Side-chain swaps in a minibinder directed at a bacterial carrier domain

The starting design is a helical minibinder of 87 residues that lays its second and third helices against a carrier domain-containing protein from Pseudomonadota. No binding was measured, and all structures and outcomes described here are computational predictions.

Target sequence: MNENTVGTHTIDEIILIISEVLQLSDRVRQRMTAETQLLGAVPEFDSMAVVSVITALEEHYGFVIDDDEVEASTFETVGSLVDFVNGKLL

Starting design: SREYMARFLAEVERRLDEYERRAADPGVDPRELANEAQRLLVRFFNENRANERALTPAMRRQIEEHYVRFGRLLIFLVQEARRRAAA

On binder helix 2, Leu41, Val42 and Phe45 cover a largely nonpolar target patch that includes Val50, Val51, Ile54 and Val70. Binder helix 3 runs from target Met48 toward the target loop carrying Leu39 and Gly40. Each mutant is made from, and compared with, the best design so far, called the parent sequence. Swapped residues always belong to the binder.

The first mutant combines Phe45 to Leu, Arg49 to Met and Arg82 to Glu. Phe45 rests on target Val51, Arg49 pairs with target Glu58, and Arg82 bonds to target Glu76 and the Leu39 backbone. In terms of predicted binding, the combination is a large step backward. No reliable complex emerges. Removing salt bridges while shrinking a nonpolar contact may be too much at once, but the swaps cannot be separated.

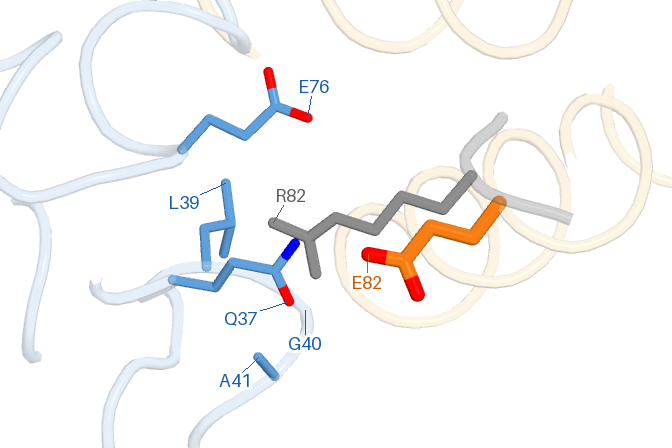
Arg82 to Glu, overlaid on the parent pose near target Leu39, Gly40 and Glu76, with the old side chain gray, the new one orange and target residues blue. Each close-up shows one of several predicted models, with close polar atoms joined by dashes; only those that persist from model to model count as bonds in the text.

The next swaps are Pro30 to Ala, Asn48 to Leu and Arg72 to Glu, at positions with no stable target contact. What they produce in the model is much tighter binding, and this mutant becomes the parent sequence. The new residues also stay off the target, although binder Val78 gains contact with target Glu76. Alanine and leucine suit helices well and may steady the fold, but the contacts do not explain so large a gain.

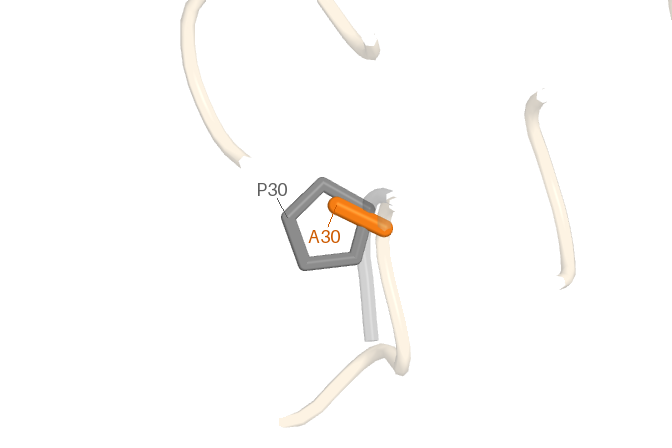
Pro30 to Ala, with no target residue near enough to be drawn.

Arg31 to Asn, Arg43 to Tyr and Asn46 to Lys are made together. Arg31 grazes target Glu76, Arg43 lies against target Asp67, and Asn46 here only brushes target Ile65 to Asp67. Evaluated for their computed effect on binding, the swaps are neutral, and the parent stands. Asn31 leaves the target and Tyr43 keeps the Asp67 contact, while Lys46 bonds to target Glu58 and the Ile65 backbone. Gains and losses may cancel.

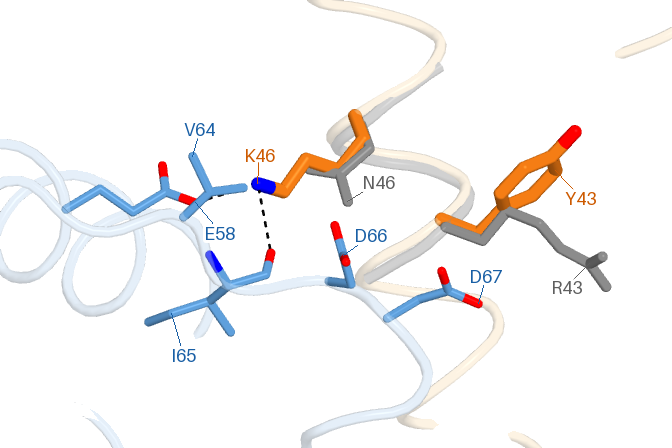
Asn46 to Lys and Arg43 to Tyr, beside target Glu58, Ile65 and Asp67.

Another mutant carries Phe70 to Ile, Val78 to Tyr and Arg82 to Tyr. Phe70 skims target Ser47, Val78 touches target Leu39 and Glu76, and Arg82 bonds to the Leu39 backbone. Predicted affinity is roughly maintained, so the parent is kept. Ile70 makes no steady contact, while the tyrosines pack against the target and bond to its backbone at Ala72 and Leu39. Binder Gln38 loses packing on target Glu71 and Ala72, perhaps offsetting this.

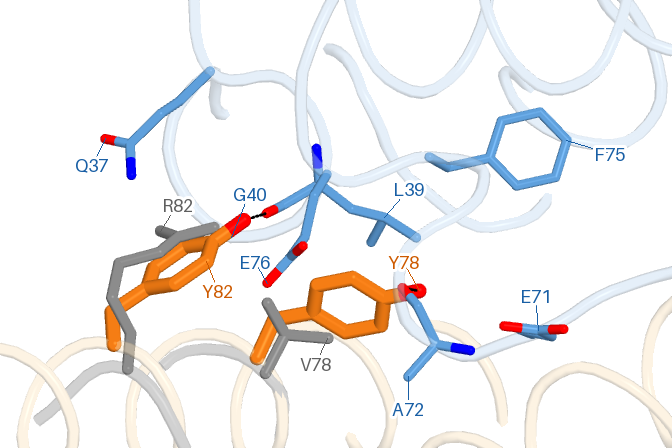
Val78 to Tyr and Arg82 to Tyr, near target Leu39, Ala72 and Glu76.

Glu47 to Gln and Glu52 to Pro alter a helix 2 position and a loop position, both clear of the target. If they are introduced, the predicted verdict is improvement, and both are carried forward. Neither new residue reaches the target, but binder Arg82 regains its salt bridge with target Glu76. Shedding negative charge may help against this acidic protein, and proline may stiffen the loop.

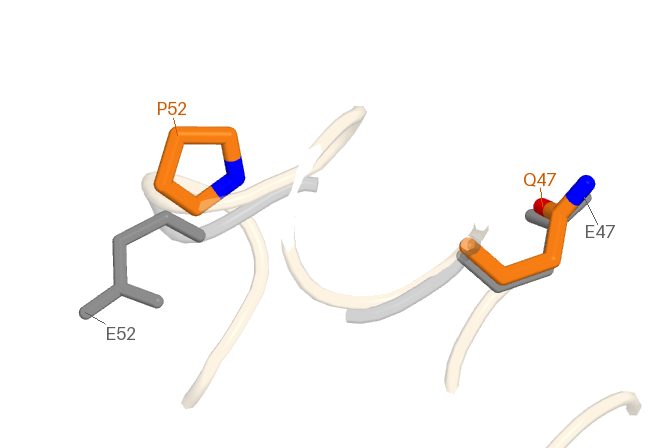
Glu47 to Gln and Glu52 to Pro, with no target residue within drawing range.

Leu74 to Ser is paired with Arg82 to Glu. Leu74 lightly touches target Leu39, and Arg82 holds target Glu76 and the Leu39 backbone. For modelled binding, the pair is a step backward and is dropped. Ser74 still grazes Leu39, but Glu82 puts a negative charge beside Glu76, and binder Ile75 lets go of target Asp46. Repulsion is a plausible cause, though the serine may contribute.

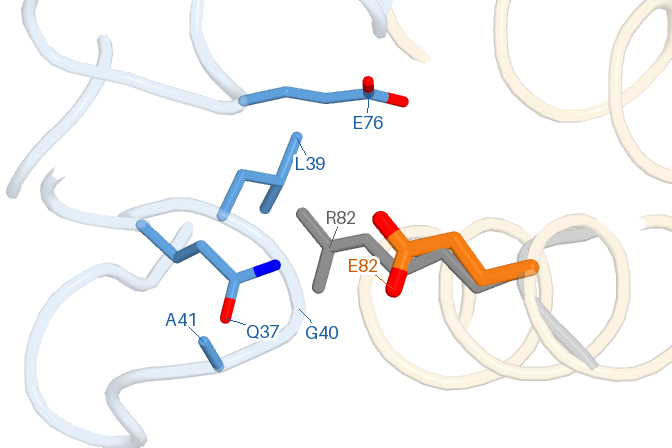
Arg82 to Glu, with target Leu39, Gly40 and Glu76.

Phe70 to Asn comes with Val78 to Trp. Phe70 has only slight contact with target Ser47, while Val78 meets target Leu39 and Glu76. The predicted result is much weaker binding, and the parent remains. Asn70 is off the target. Trp78 bonds to the Leu39 backbone and extends to target Ala72 and Ser73, yet binder Arg31, Tyr67 and Ile75 lose their contacts with target Glu76, Val51 and Asp46, respectively. Since isoleucine and tyrosine were tolerated at these positions, the polar asparagine or the bulkier tryptophan may unseat helix 3.

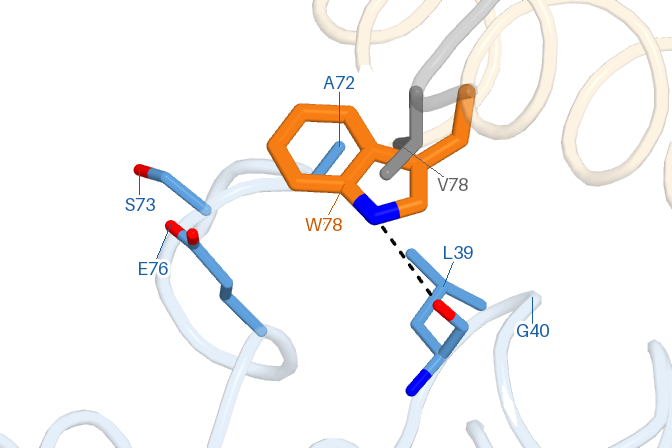
Val78 to Trp, among target Leu39, Ala72, Ser73 and Glu76.

Asn46 to Leu replaces a residue that, in this parent, hydrogen bonds to the backbone of target Ile65. The computed call on binding is unfavorable, and the swap is rejected. Leu46 leans on target Asp66 instead, and the salt bridge from binder Arg82 to target Glu76 disappears. The lost hydrogen bond probably matters, since the tolerated lysine could supply it and leucine cannot.

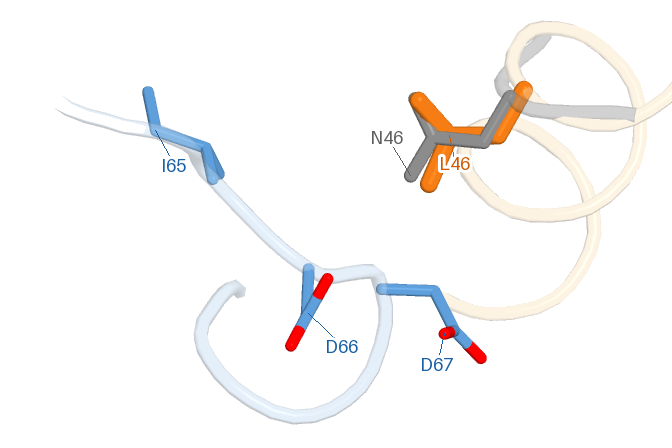
Asn46 to Leu, beside target Ile65, Asp66 and Asp67.

Asn46 to Gly removes the same Ile65-bonding side chain altogether. Relative to the parent sequence, predicted affinity decreases sharply, and glycine is not retained. Gly46 has no lasting target contact, and the Arg82 salt bridge again breaks. Glycine likely fares worse than leucine because it offers no packing and also loosens helices.

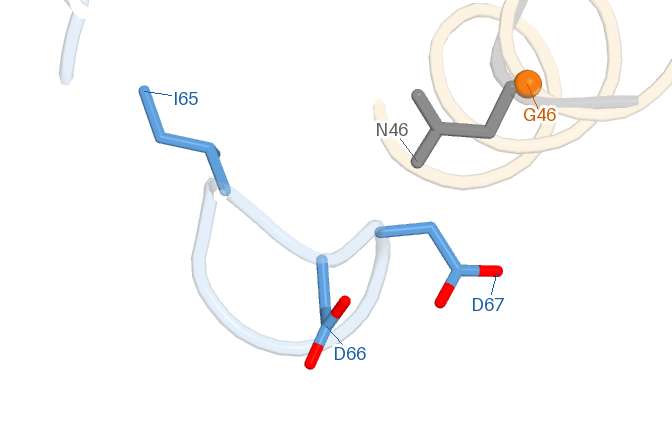
Asn46 to Gly, facing target Ile65, Asp66 and Asp67.

Val42 to Pro and Arg43 to Glu change neighbors on helix 2. Val42 sits against target Ile54, Asp67 and Val70, and Arg43 against Asp67. The model's verdict for binding is severe impairment, leaving the parent in place. The mutant finds no dependable binding position. Proline could disrupt the helix and glutamate could repel Asp67, and either might suffice.

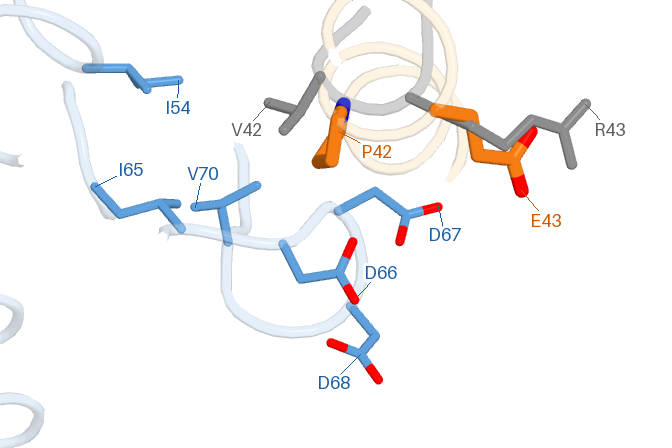
Val42 to Pro and Arg43 to Glu, superimposed on the parent pose near target Ile54, Asp67 and Val70.

Gln38 to Arg, Val42 to Tyr and Gln79 to Asn are tested together. Gln38 contacts target Glu71, Ala72 and Phe75, Val42 covers target Ile54 and Val70, and Gln79 bonds to the target Gly40 backbone. The set is a major setback for expected binding and is discarded. Its placement is too uncertain to assign contacts. Tyrosine may overfill the valine's site, though the charged Arg38 or shorter Asn79 could also be responsible.

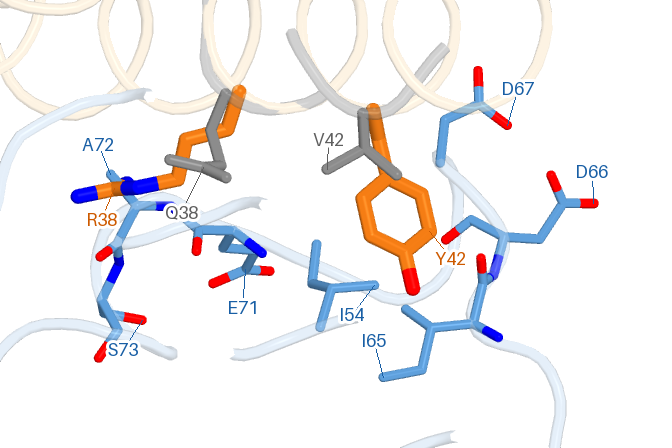
Gln38 to Arg and Val42 to Tyr, laid onto the parent pose by target Ile54, Val70, Glu71 and Ala72.

Gln38 to Met, made alone, exchanges the amide lying on target Glu71, Ala72 and Phe75. It produces tighter predicted binding and joins the parent sequence. Met38 preserves those contacts and also reaches target Val50. A flexible, nonpolar side chain appears to suit this hydrophobic recess better than a polar one of similar length.

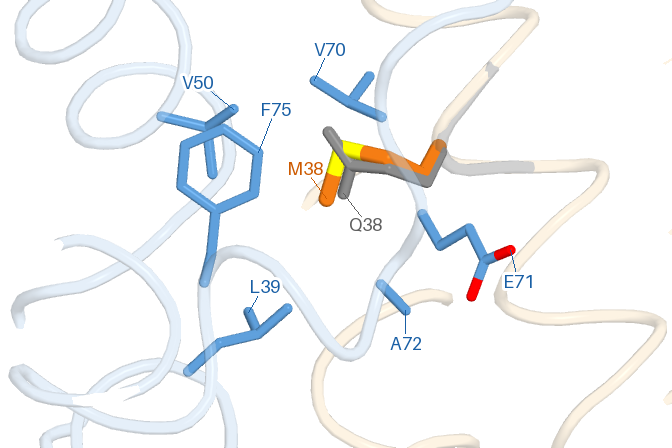
Gln38 to Met, surrounded by target Val50, Glu71, Ala72 and Phe75.

Tyr67 to Arg replaces a ring that rests on target Met48 and Val51, in a residue whose backbone bonds to target Ser47. The predicted effect on binding is strongly unfavorable, so tyrosine stays. Arg67 keeps the backbone bond and the Met48 contact but loses Val51, and the Arg82 salt bridge is lost too. A charged chain seems a poor substitute for a ring on this nonpolar surface.

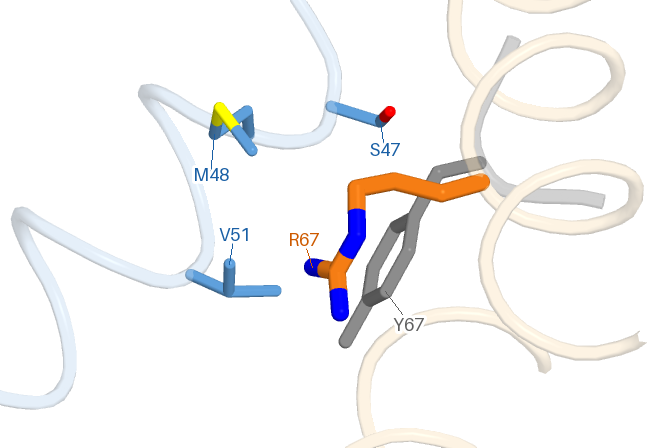
Tyr67 to Arg, against target Ser47, Met48 and Val51.

Gly71 to His accompanies Val78 to Arg. Gly71 just meets target Ser47, and Val78 packs against target Leu39, Gly40 and Glu76. Modelled affinity decreases, and neither swap is kept. His71 touches target Asp46, and Arg78 bonds to Glu76 and the Leu39 backbone. However, binder Arg31 loses its Glu76 salt bridge, Ile75 leaves Asp46, and Gln79 loses its bond to Gly40. The new contacts appear to displace existing ones.

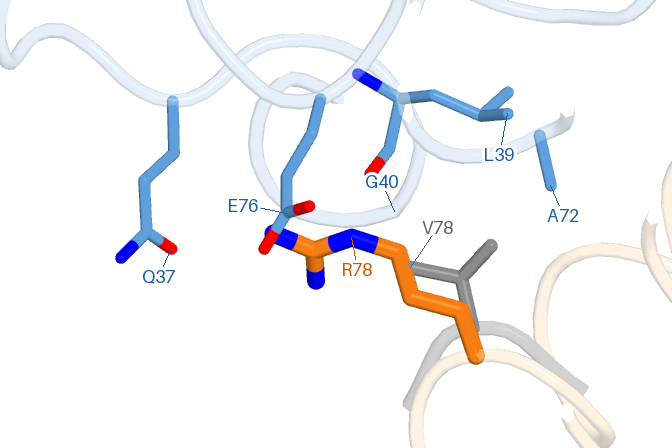
Val78 to Arg, near target Leu39, Gly40 and Glu76.

Asn35 to Met is combined with Leu74 to Ile. Asn35 touches target Glu71 and bonds to the Ala72 backbone, while Leu74 brushes target Leu39. The predicted verdict is impairment, and the parent is unchanged. Ile74 sits more firmly on Leu39, but Met35 only skims its neighbors, and binder Val78 and Arg82 lose their packing and salt bridge, respectively, with target Glu76. The missing Ala72 hydrogen bond is a likely, though not isolated, cause.

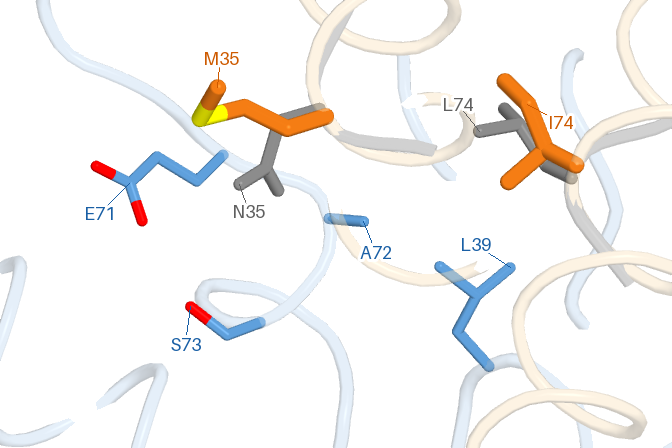
Asn35 to Met and Leu74 to Ile, with target Leu39, Glu71 and Ala72.

Arg82 to His replaces the residue that pairs with target Glu76 and bonds to the target backbone at Leu39 and Glu76. In terms of predicted binding, it is neither a clear gain nor a loss, and arginine is retained. His82 makes no persistent contact, which suggests that the arginine's bonds are dispensable and that losing its salt bridge does not by itself explain earlier declines.

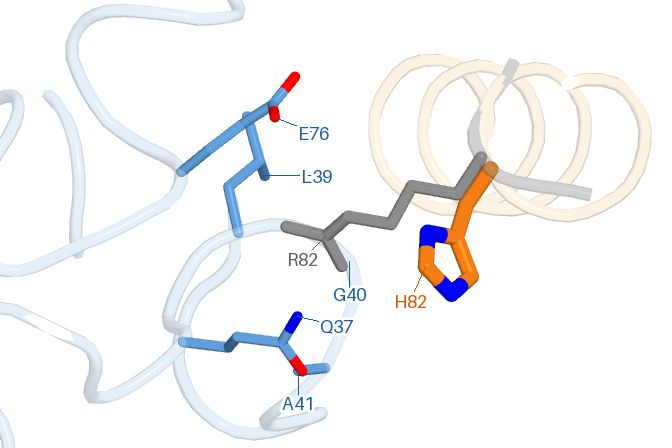
Arg82 to His, near target Leu39, Gly40 and Glu76.

The best design carries Pro30 to Ala, Gln38 to Met, Glu47 to Gln, Asn48 to Leu, Glu52 to Pro and Arg72 to Glu. Its interface is modelled with confidence, and it is predicted to bind far better than the starting design.

Final sequence: SREYMARFLAEVERRLDEYERRAADPGVDARELANEAMRLLVRFFNQLRANPRALTPAMRRQIEEHYVRFGELLIFLVQEARRRAAA

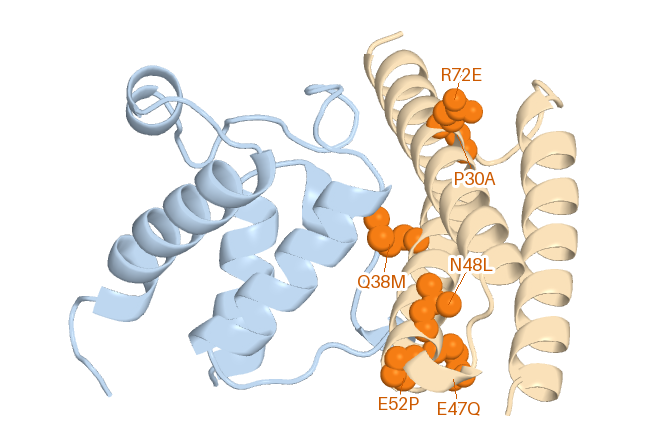
The final complex, with the target pale blue, the binder pale orange and side chains that differ from the start as orange spheres.

Against this target, the predictions favor a nonpolar center ringed by hydrogen bonds to the target backbone. The clearest binder preferences are methionine at 38 for target Val50 and Phe75, tyrosine over arginine at 67 for target Met48 and Val51, and a hydrogen bond donor at 46 for target Ile65. Binder Leu41, Val42 and Phe45 complete the center, and Asn35, Arg49 and Gln79 line the rim, although none was changed alone. Positions 43, 78 and 82 allow some variation, and swaps away from the interface can help considerably. The predictions discourage glycine at 46 and, on the weaker evidence of combined swaps, proline or a bulky ring at 42, acidic residues facing target Asp67 or Glu76, and larger side chains that gain contacts at their neighbors' expense.